A binder at this site had to deal with a mixed surface, where strands and loops put backbone groups, charged side chains and hydrophobic residues close together. The target was a peptidase S24/S26A/S26B/S26C domain-containing protein from Robiginitomaculaceae, and the binder was a nanobody.

Target sequence: MRLLRVAGDSMLPTLSAGDYVLSIKTKPRSIRPGLIYIINHSDLGRIIKRVRSQQDSGTYMLCGDNPNSTPSAVIGPVSPERIIERAILAITKSGIRKL

Starting nanobody: EVQLVESGGGLVQPGGSLTLSCAASGFTVEIAIMAWYRQAPGKKRELVAYIRKSGSTGYMDSVKGRFTISRDNAKNSVYLQMNSLRAEDTAVYYCAKYAREIYPDSAGDKTYWGQGTLVTVSS

In silico complex, binder last:
Amino acid sequence: MRLLRVAGDSMLPTLSAGDYVLSIKTKPRSIRPGLIYIINHSDLGRIIKRVRSQQDSGTYMLCGDNPNSTPSAVIGPVSPERIIERAILAITKSGIRKL
Amino acid sequence: EVQLVESGGGLVQPGGSLTLSCAASGFTVEIAIMAWYRQAPGKKRELVAYIRKSGSTGYMDSVKGRFTISRDNAKNSVYLQMNSLRAEDTAVYYCAKYAREIYPDSAGDKTYWGQGTLVTVSS
Repeated sequence: MRLLRVAGDSMLPTLSAGDYVLSIKTKPRSIRPGLIYIINHSDLGRIIKRVRSQQDSGTYMLCGDNPNSTPSAVIGPVSPERIIERAILAITKSGIRKL
Repeated sequence: EVQLVESGGGLVQPGGSLTLSCAASGFTVEIAIMAWYRQAPGKKRELVAYIRKSGSTGYMDSVKGRFTISRDNAKNSVYLQMNSLRAEDTAVYYCAKYAREIYPDSAGDKTYWGQGTLVTVSS
């Protein structure tokens, strides 16, 4: 369990830069579409995204909640071992919110 | 400081060609995901092409076969070769970089934008 600062704007309006998330380690079998995860991306490094879908290969397509953020095609499919944590709580200036 | 400076825009007739350039500073283009976007008047900014660290590329459907993104690591620059230009390609073209924000104990990425270069395709 750890506290991470949200960087960038890819999860707007759900998460703003400077918000914090409480995250927990992810088991590969627990990854579910619609939930928010921390990813060690091969090109982008440590990013925060929503899982959109799982492909037949077992890889996952990701998206930001911000419609103007990095497109899913540019992020590309990621393998489950790169999805390292689930963001479970947002800690913001307006309070704490379940994710 | 990350800076992206586009050049090469101008007025061109339909069927013509242009090469856009994006000179980068403050980082090495070889280790980033780089992209070109465009924004026509009254429309939202849209992805045109991207190039990954590996050199693999992708394009929006309407420009496939006409546009080519490339990278010159020695000049720290990215290019967009535009052929068979059409009126609907008229837009301000933006160079973009995708990068992780570098803060301790953080997660997230940000898009960095150039100032844009205008391409006008008209007879």

All structures and effects here were computed, and none was measured at the bench. Numbering runs sequentially along each chain, without an antibody scheme. Each mutant was made from the best design so far and compared with it.

For the E101N mutant in CDR3, predicted affinity rose. The glutamate had only grazed target A7 and G8, whereas the asparagine paired its backbone with target L44 and hydrogen-bonded to the R46 backbone. Binder R100 also moved away from the like charge of target R46 and bonded to the S42 and D43 backbones. Either effect may have helped, and N101 was kept.

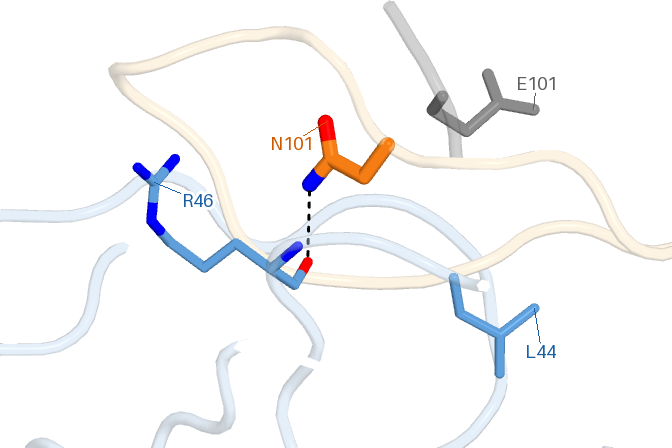
E101N near target L44 and R46, with the old side chain overlaid in gray, the new one in orange and target residues in blue. Dashes in these pictures mark polar contacts in a single prediction; the text follows the consensus of the predictions, so the two can differ.

When Y50K was tried in CDR2, modelled binding dropped sharply. Lysine preserved the hydrogen bond to the target A73 backbone but lost the ring's packing against A73 and V74. That nonpolar patch seemed to need covering, and a new salt bridge between binder R52 and target D43 did not compensate.

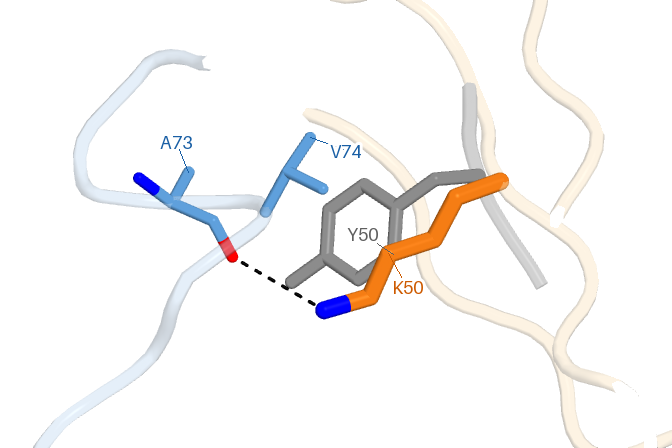
Y50K beside target A73 and V74.

Once R52N was introduced in CDR2, the nanobody was predicted to bind more loosely. Arginine had hydrogen-bonded to the backbone of target A73 and V74. Asparagine, probably too short to reach, merely brushed target D43.

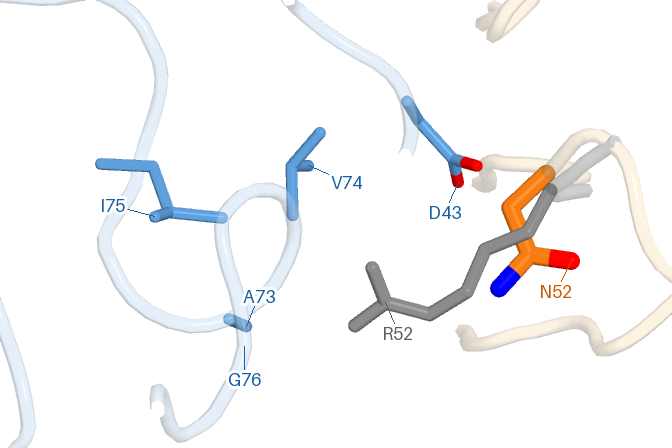
R52N with target D43, A73 and V74.

With A107V in CDR3, the expected result was weaker binding. Valine kept alanine's backbone bonds to target R5 and A7 and its packing against I38, R46 and I48, while adding L4 and I47. The extra contacts did not explain the loss, though branching so near the backbone may have fitted awkwardly.

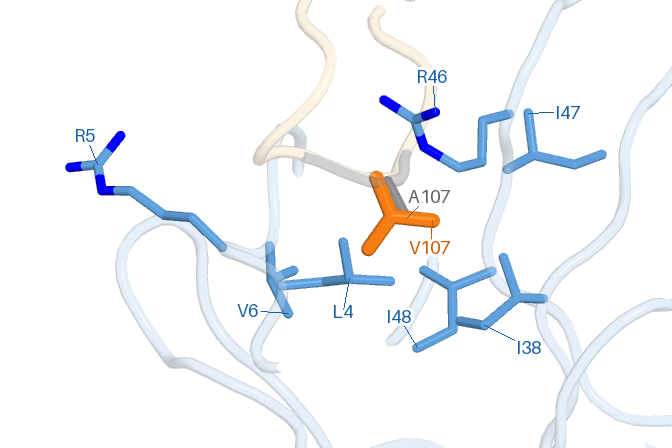
A107V among target L4, I38, R46, I47 and I48.

For R100K in CDR3, computed affinity stayed level. Lysine lay against target D43, L44 and G45 as arginine had, but without the bonds to the S42 and D43 backbones, which suggested that those were dispensable. R100 stayed.

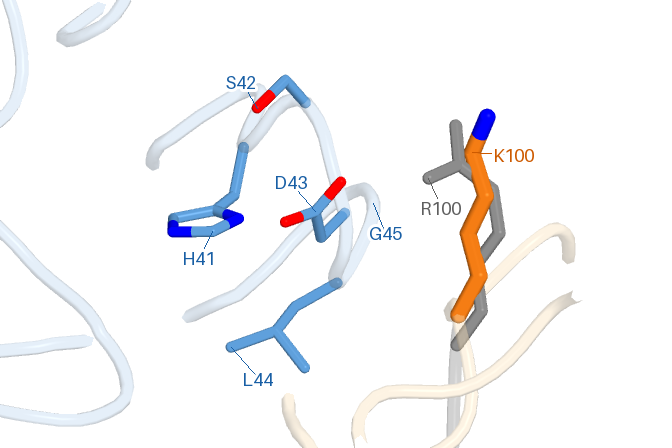
R100K along the target loop from H41 to G45.

The next change, A32V in CDR1, improved modelled binding. Neither residue made steady contact with the target, so the benefit was presumably indirect. Binder N101 gained a backbone pairing with target R46, while binder Y37 lost touch with target P71. V32 was carried forward alongside N101.

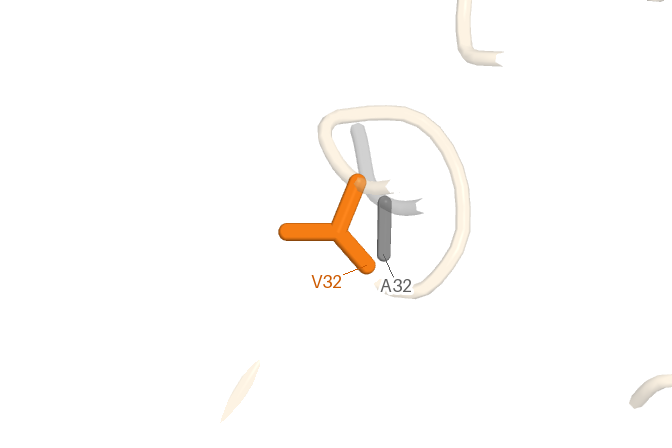
A32V, with no target residue close enough to be drawn.

With R100I/N101Q/A107W in place, the predicted grip was far looser. Tryptophan reached additional target residues, L4, N40 and I84, but I100 and Q101 gave up their predecessors' bonds to the target backbone at S42, D43, L44 and R46. Binder D105 and S106 lost backbone bonds too. The damage could not be assigned to any one change.

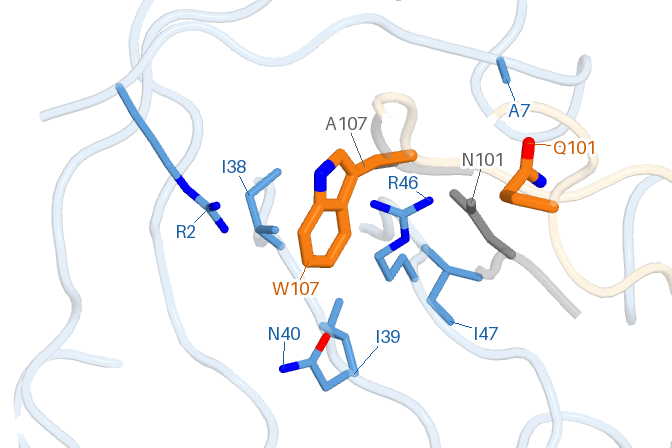
A107W and N101Q with target A7, I38, N40 and R46.

R52K/N101W/G108L was expected to bind far less avidly. The original residues had bonded to target D43, L44, R46, A73 and V74. The mutant could not be placed reliably on the target, so there were no trustworthy new contacts to interpret.

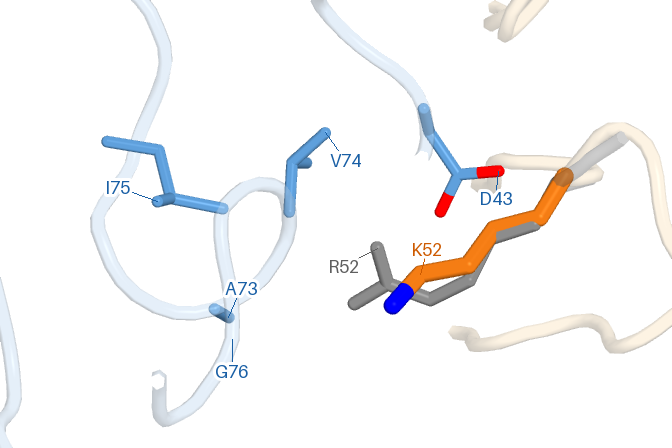
R52K with target D43, A73 and V74.

For D109E in CDR3, predicted affinity was about the same. Either acid formed a salt bridge with target K49, bonded to T70 and rested on I47. The longer one gained target L44 and lost S10, while binder N101 lost a bond to target R46. The trade looked even, and D109 was retained at this step.

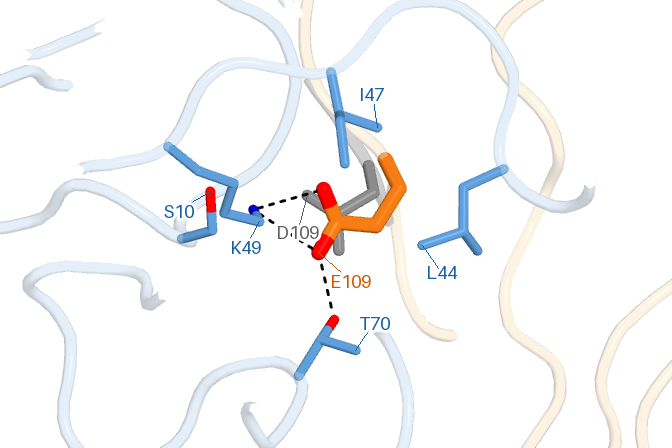
D109E among target S10, L44, I47, K49 and T70.

Trying N101D/S106A/D109E lowered modelled binding steeply. D101 no longer held target L44 and R46, A106 stopped packing against target R5, and E109 kept target K49 and T70 but let go of S10 and I47. Several losses along CDR3 may have added up.

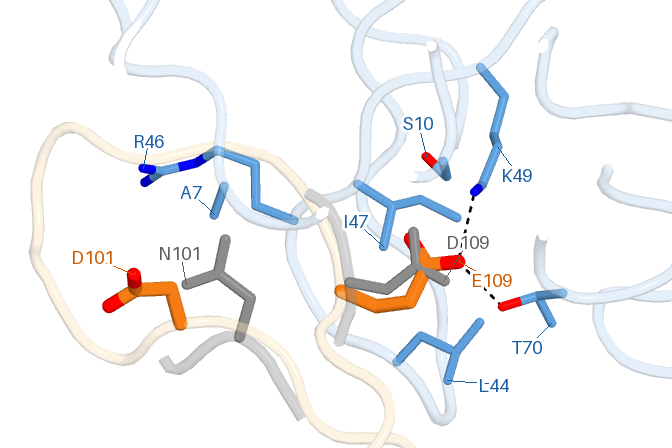
D109E and N101D with target L44, R46, K49 and T70.

Once N101D was made alone, computed binding was looser. Aspartate is nearly the shape of asparagine, yet it lost the bonds to target L44 and R46 and found no stable partner. A likely reason was that it replaced the amide's hydrogen-bond donor with a negative charge, a poor match for backbone carbonyls.

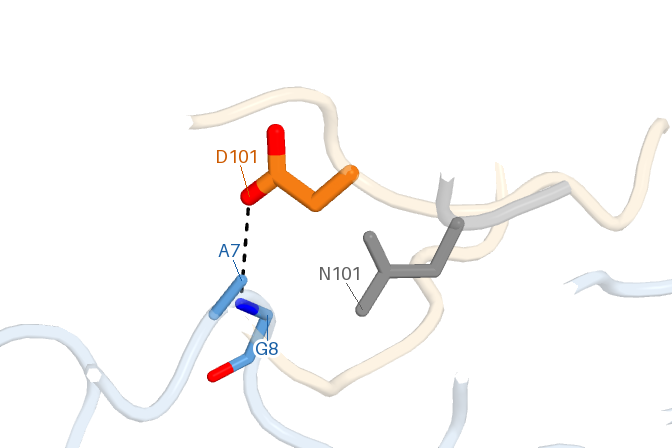
N101D near target A7 and G8, with the old binder overlaid on the new pose.

With N101E, which restored the starting residue, the nanobody was expected to bind much more weakly. Glutamate bonded to the target G8 backbone and abandoned L44 and R46. Together with the aspartate result, this suggested that an acid could not hold this part of CDR3 in place.

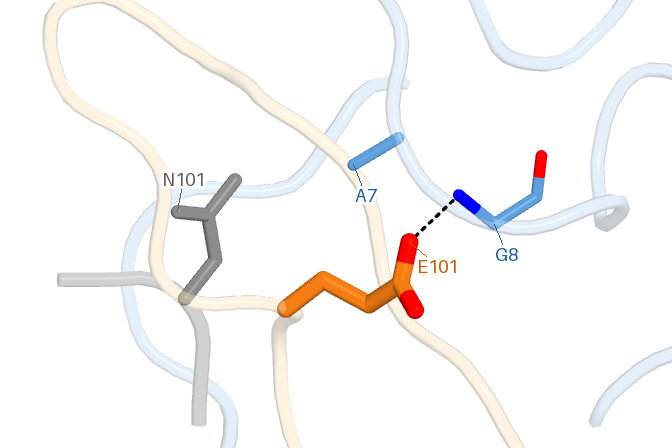
N101E near target A7 and G8, with the old binder overlaid on the new pose.

For G108T in CDR3, predicted affinity fell a long way. Threonine kept the backbone pairing with target R46 and added bonds to A7 and G8. However, binder N101 lost its backbone pairing with target R46, and binder A107 and D109 came off target I38 and I47, respectively. Glycine probably let the loop sit closer than threonine could.

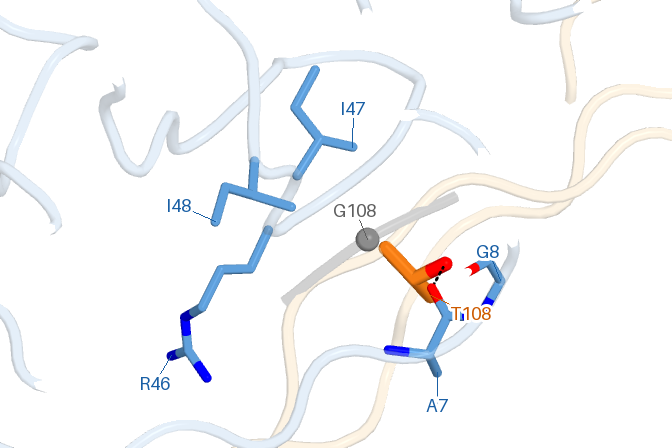
G108T with target A7, G8 and R46.

When D105N was tried in CDR3, modelled binding held steady. Either residue met target R5 backbone to backbone, so the side-chain charge apparently mattered little. The change was not kept.

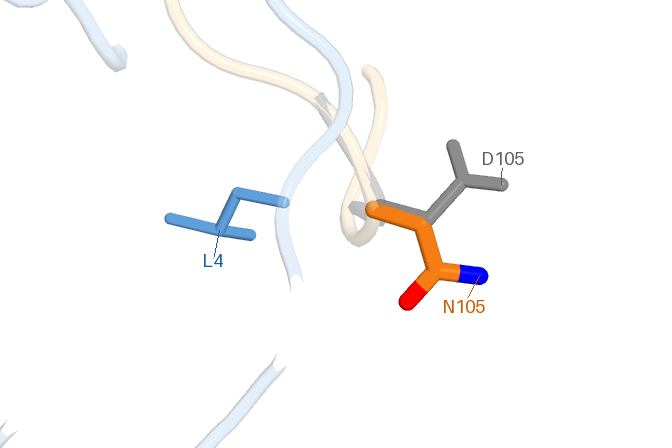
D105N near target L4.

Once A99M was introduced in CDR3, the nanobody was predicted to bind as before. Methionine, like alanine, only skimmed target L44, so the added bulk found no evident use. A99 remained.

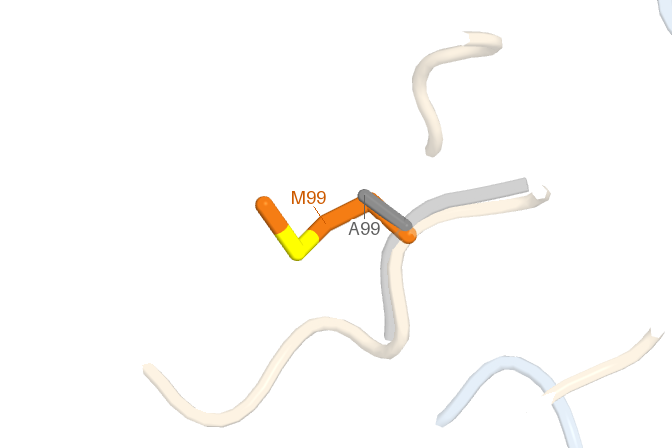
A99M, with no target residue near enough to show.

With S106D in CDR3, expected binding weakened. Aspartate turned serine's packing against target R5 into a salt bridge, touched A7 and kept the backbone bond to R46. Those contacts did not account for the decline. Possibly, stripping water from the carboxylate cost more than the ion pair returned.

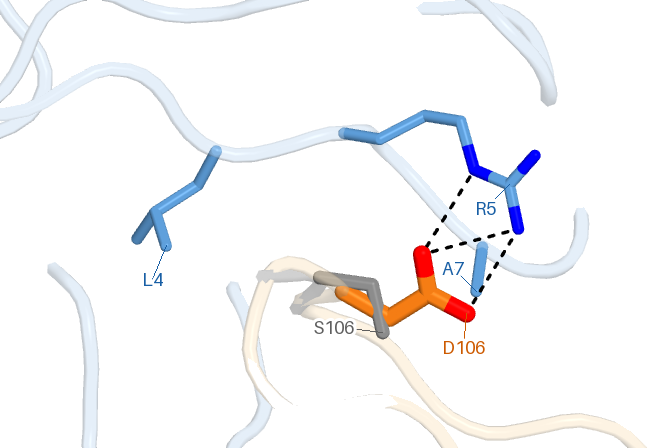
S106D with target L4, R5 and A7.

For A107W alone, computed affinity fell heavily. The indole added target L4, N40, I47 and I84 to alanine's contacts, but binder D105 and S106 lost their backbone bonds to target R5 and R46, and binder L47 left target P71. The same losses had appeared in the earlier mutant containing W107, suggesting that the large ring displaced the binder.

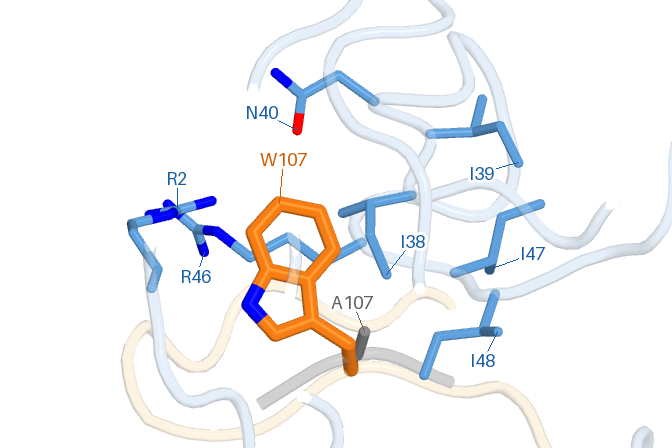
A107W among target I38, N40, R46, I47 and I48.

Trying M34E/A107L/D109E raised modelled binding. Leucine kept alanine's contacts and added target L4, while E109 gained target L44, lost S10 and still held K49 and T70. Position 34 in CDR1 had no lasting target contact before or after, though nearby V32 now leaned on target D43 and L44. Some bonds to target R46 were lost. Leucine, branched farther out than valine and smaller than tryptophan, may have suited the pocket, but it was never tested alone. All three changes were kept.

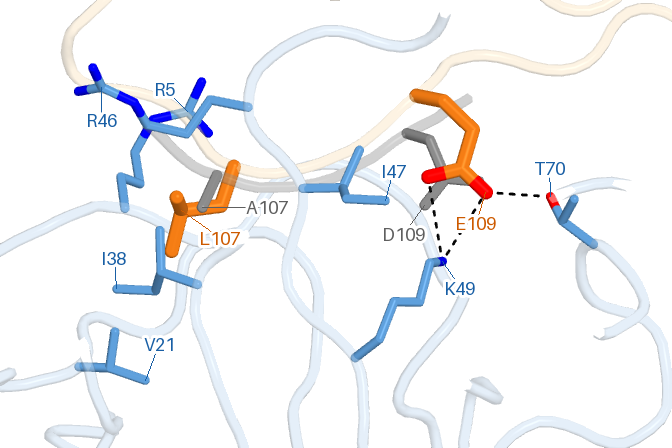
A107L and D109E with target R5, I38, R46, I47, K49 and T70.

Once E109D put the shorter acid back, predicted binding loosened. Aspartate had the same target partners, L44, I47, K49 and T70, so its own contacts gave no explanation, although binder R100 lost its packing against target L44. Since the swap had been neutral earlier, glutamate's advantage appeared to depend on the accompanying changes. E109 stayed.

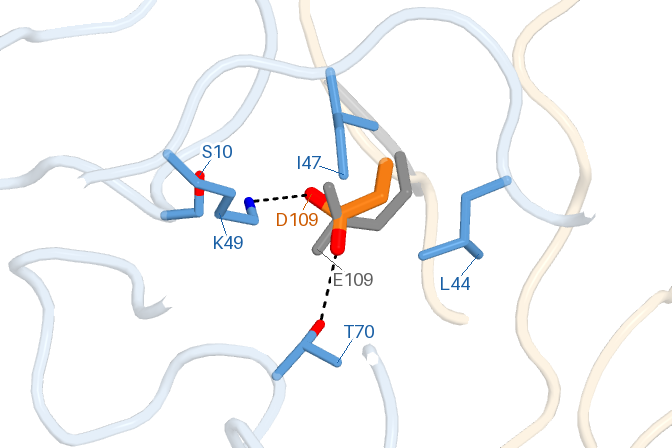
E109D among target S10, L44, I47, K49 and T70.

The best design overall was A32V/M34E/E101N/A107L/D109E. It was predicted to bind far better than the starting nanobody, with a confidently modelled interface.

Final sequence: EVQLVESGGGLVQPGGSLTLSCAASGFTVEIVIEAWYRQAPGKKRELVAYIRKSGSTGYMDSVKGRFTISRDNAKNSVYLQMNSLRAEDTAVYYCAKYARNIYPDSLGEKTYWGQGTLVTVSS

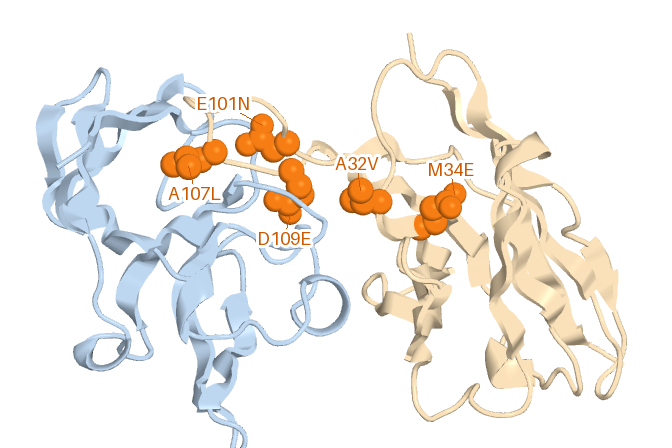
The final complex, with the target in pale blue, the binder in pale orange and side chains that differ from the start as orange spheres.

The predictions favored a CDR3 that paired its backbone with target R5, A7, L44 and R46, with a short neutral amide at binder position 101, serine at 106 and glycine at 108. At 107, facing target I38 and I48, they accepted alanine or, within the final combination, leucine. In that combination they preferred glutamate at 109 against target K49 and T70. Outside CDR3, they favored valine at 32, an aromatic ring at 50 over target A73 and V74, and arginine at 52 to reach that helix's backbone. Binder positions 99, 100 and 105 tolerated the single changes tried, and the contribution of E34 remained unresolved.

The changes to avoid, on these predictions, were acids at 101 or 106, valine or tryptophan at 107, threonine at 108, lysine at 50 and a short amide at 52. Extra contacts counted for little when a bulkier side chain disturbed the backbone bonds around it and left the loop poorly seated.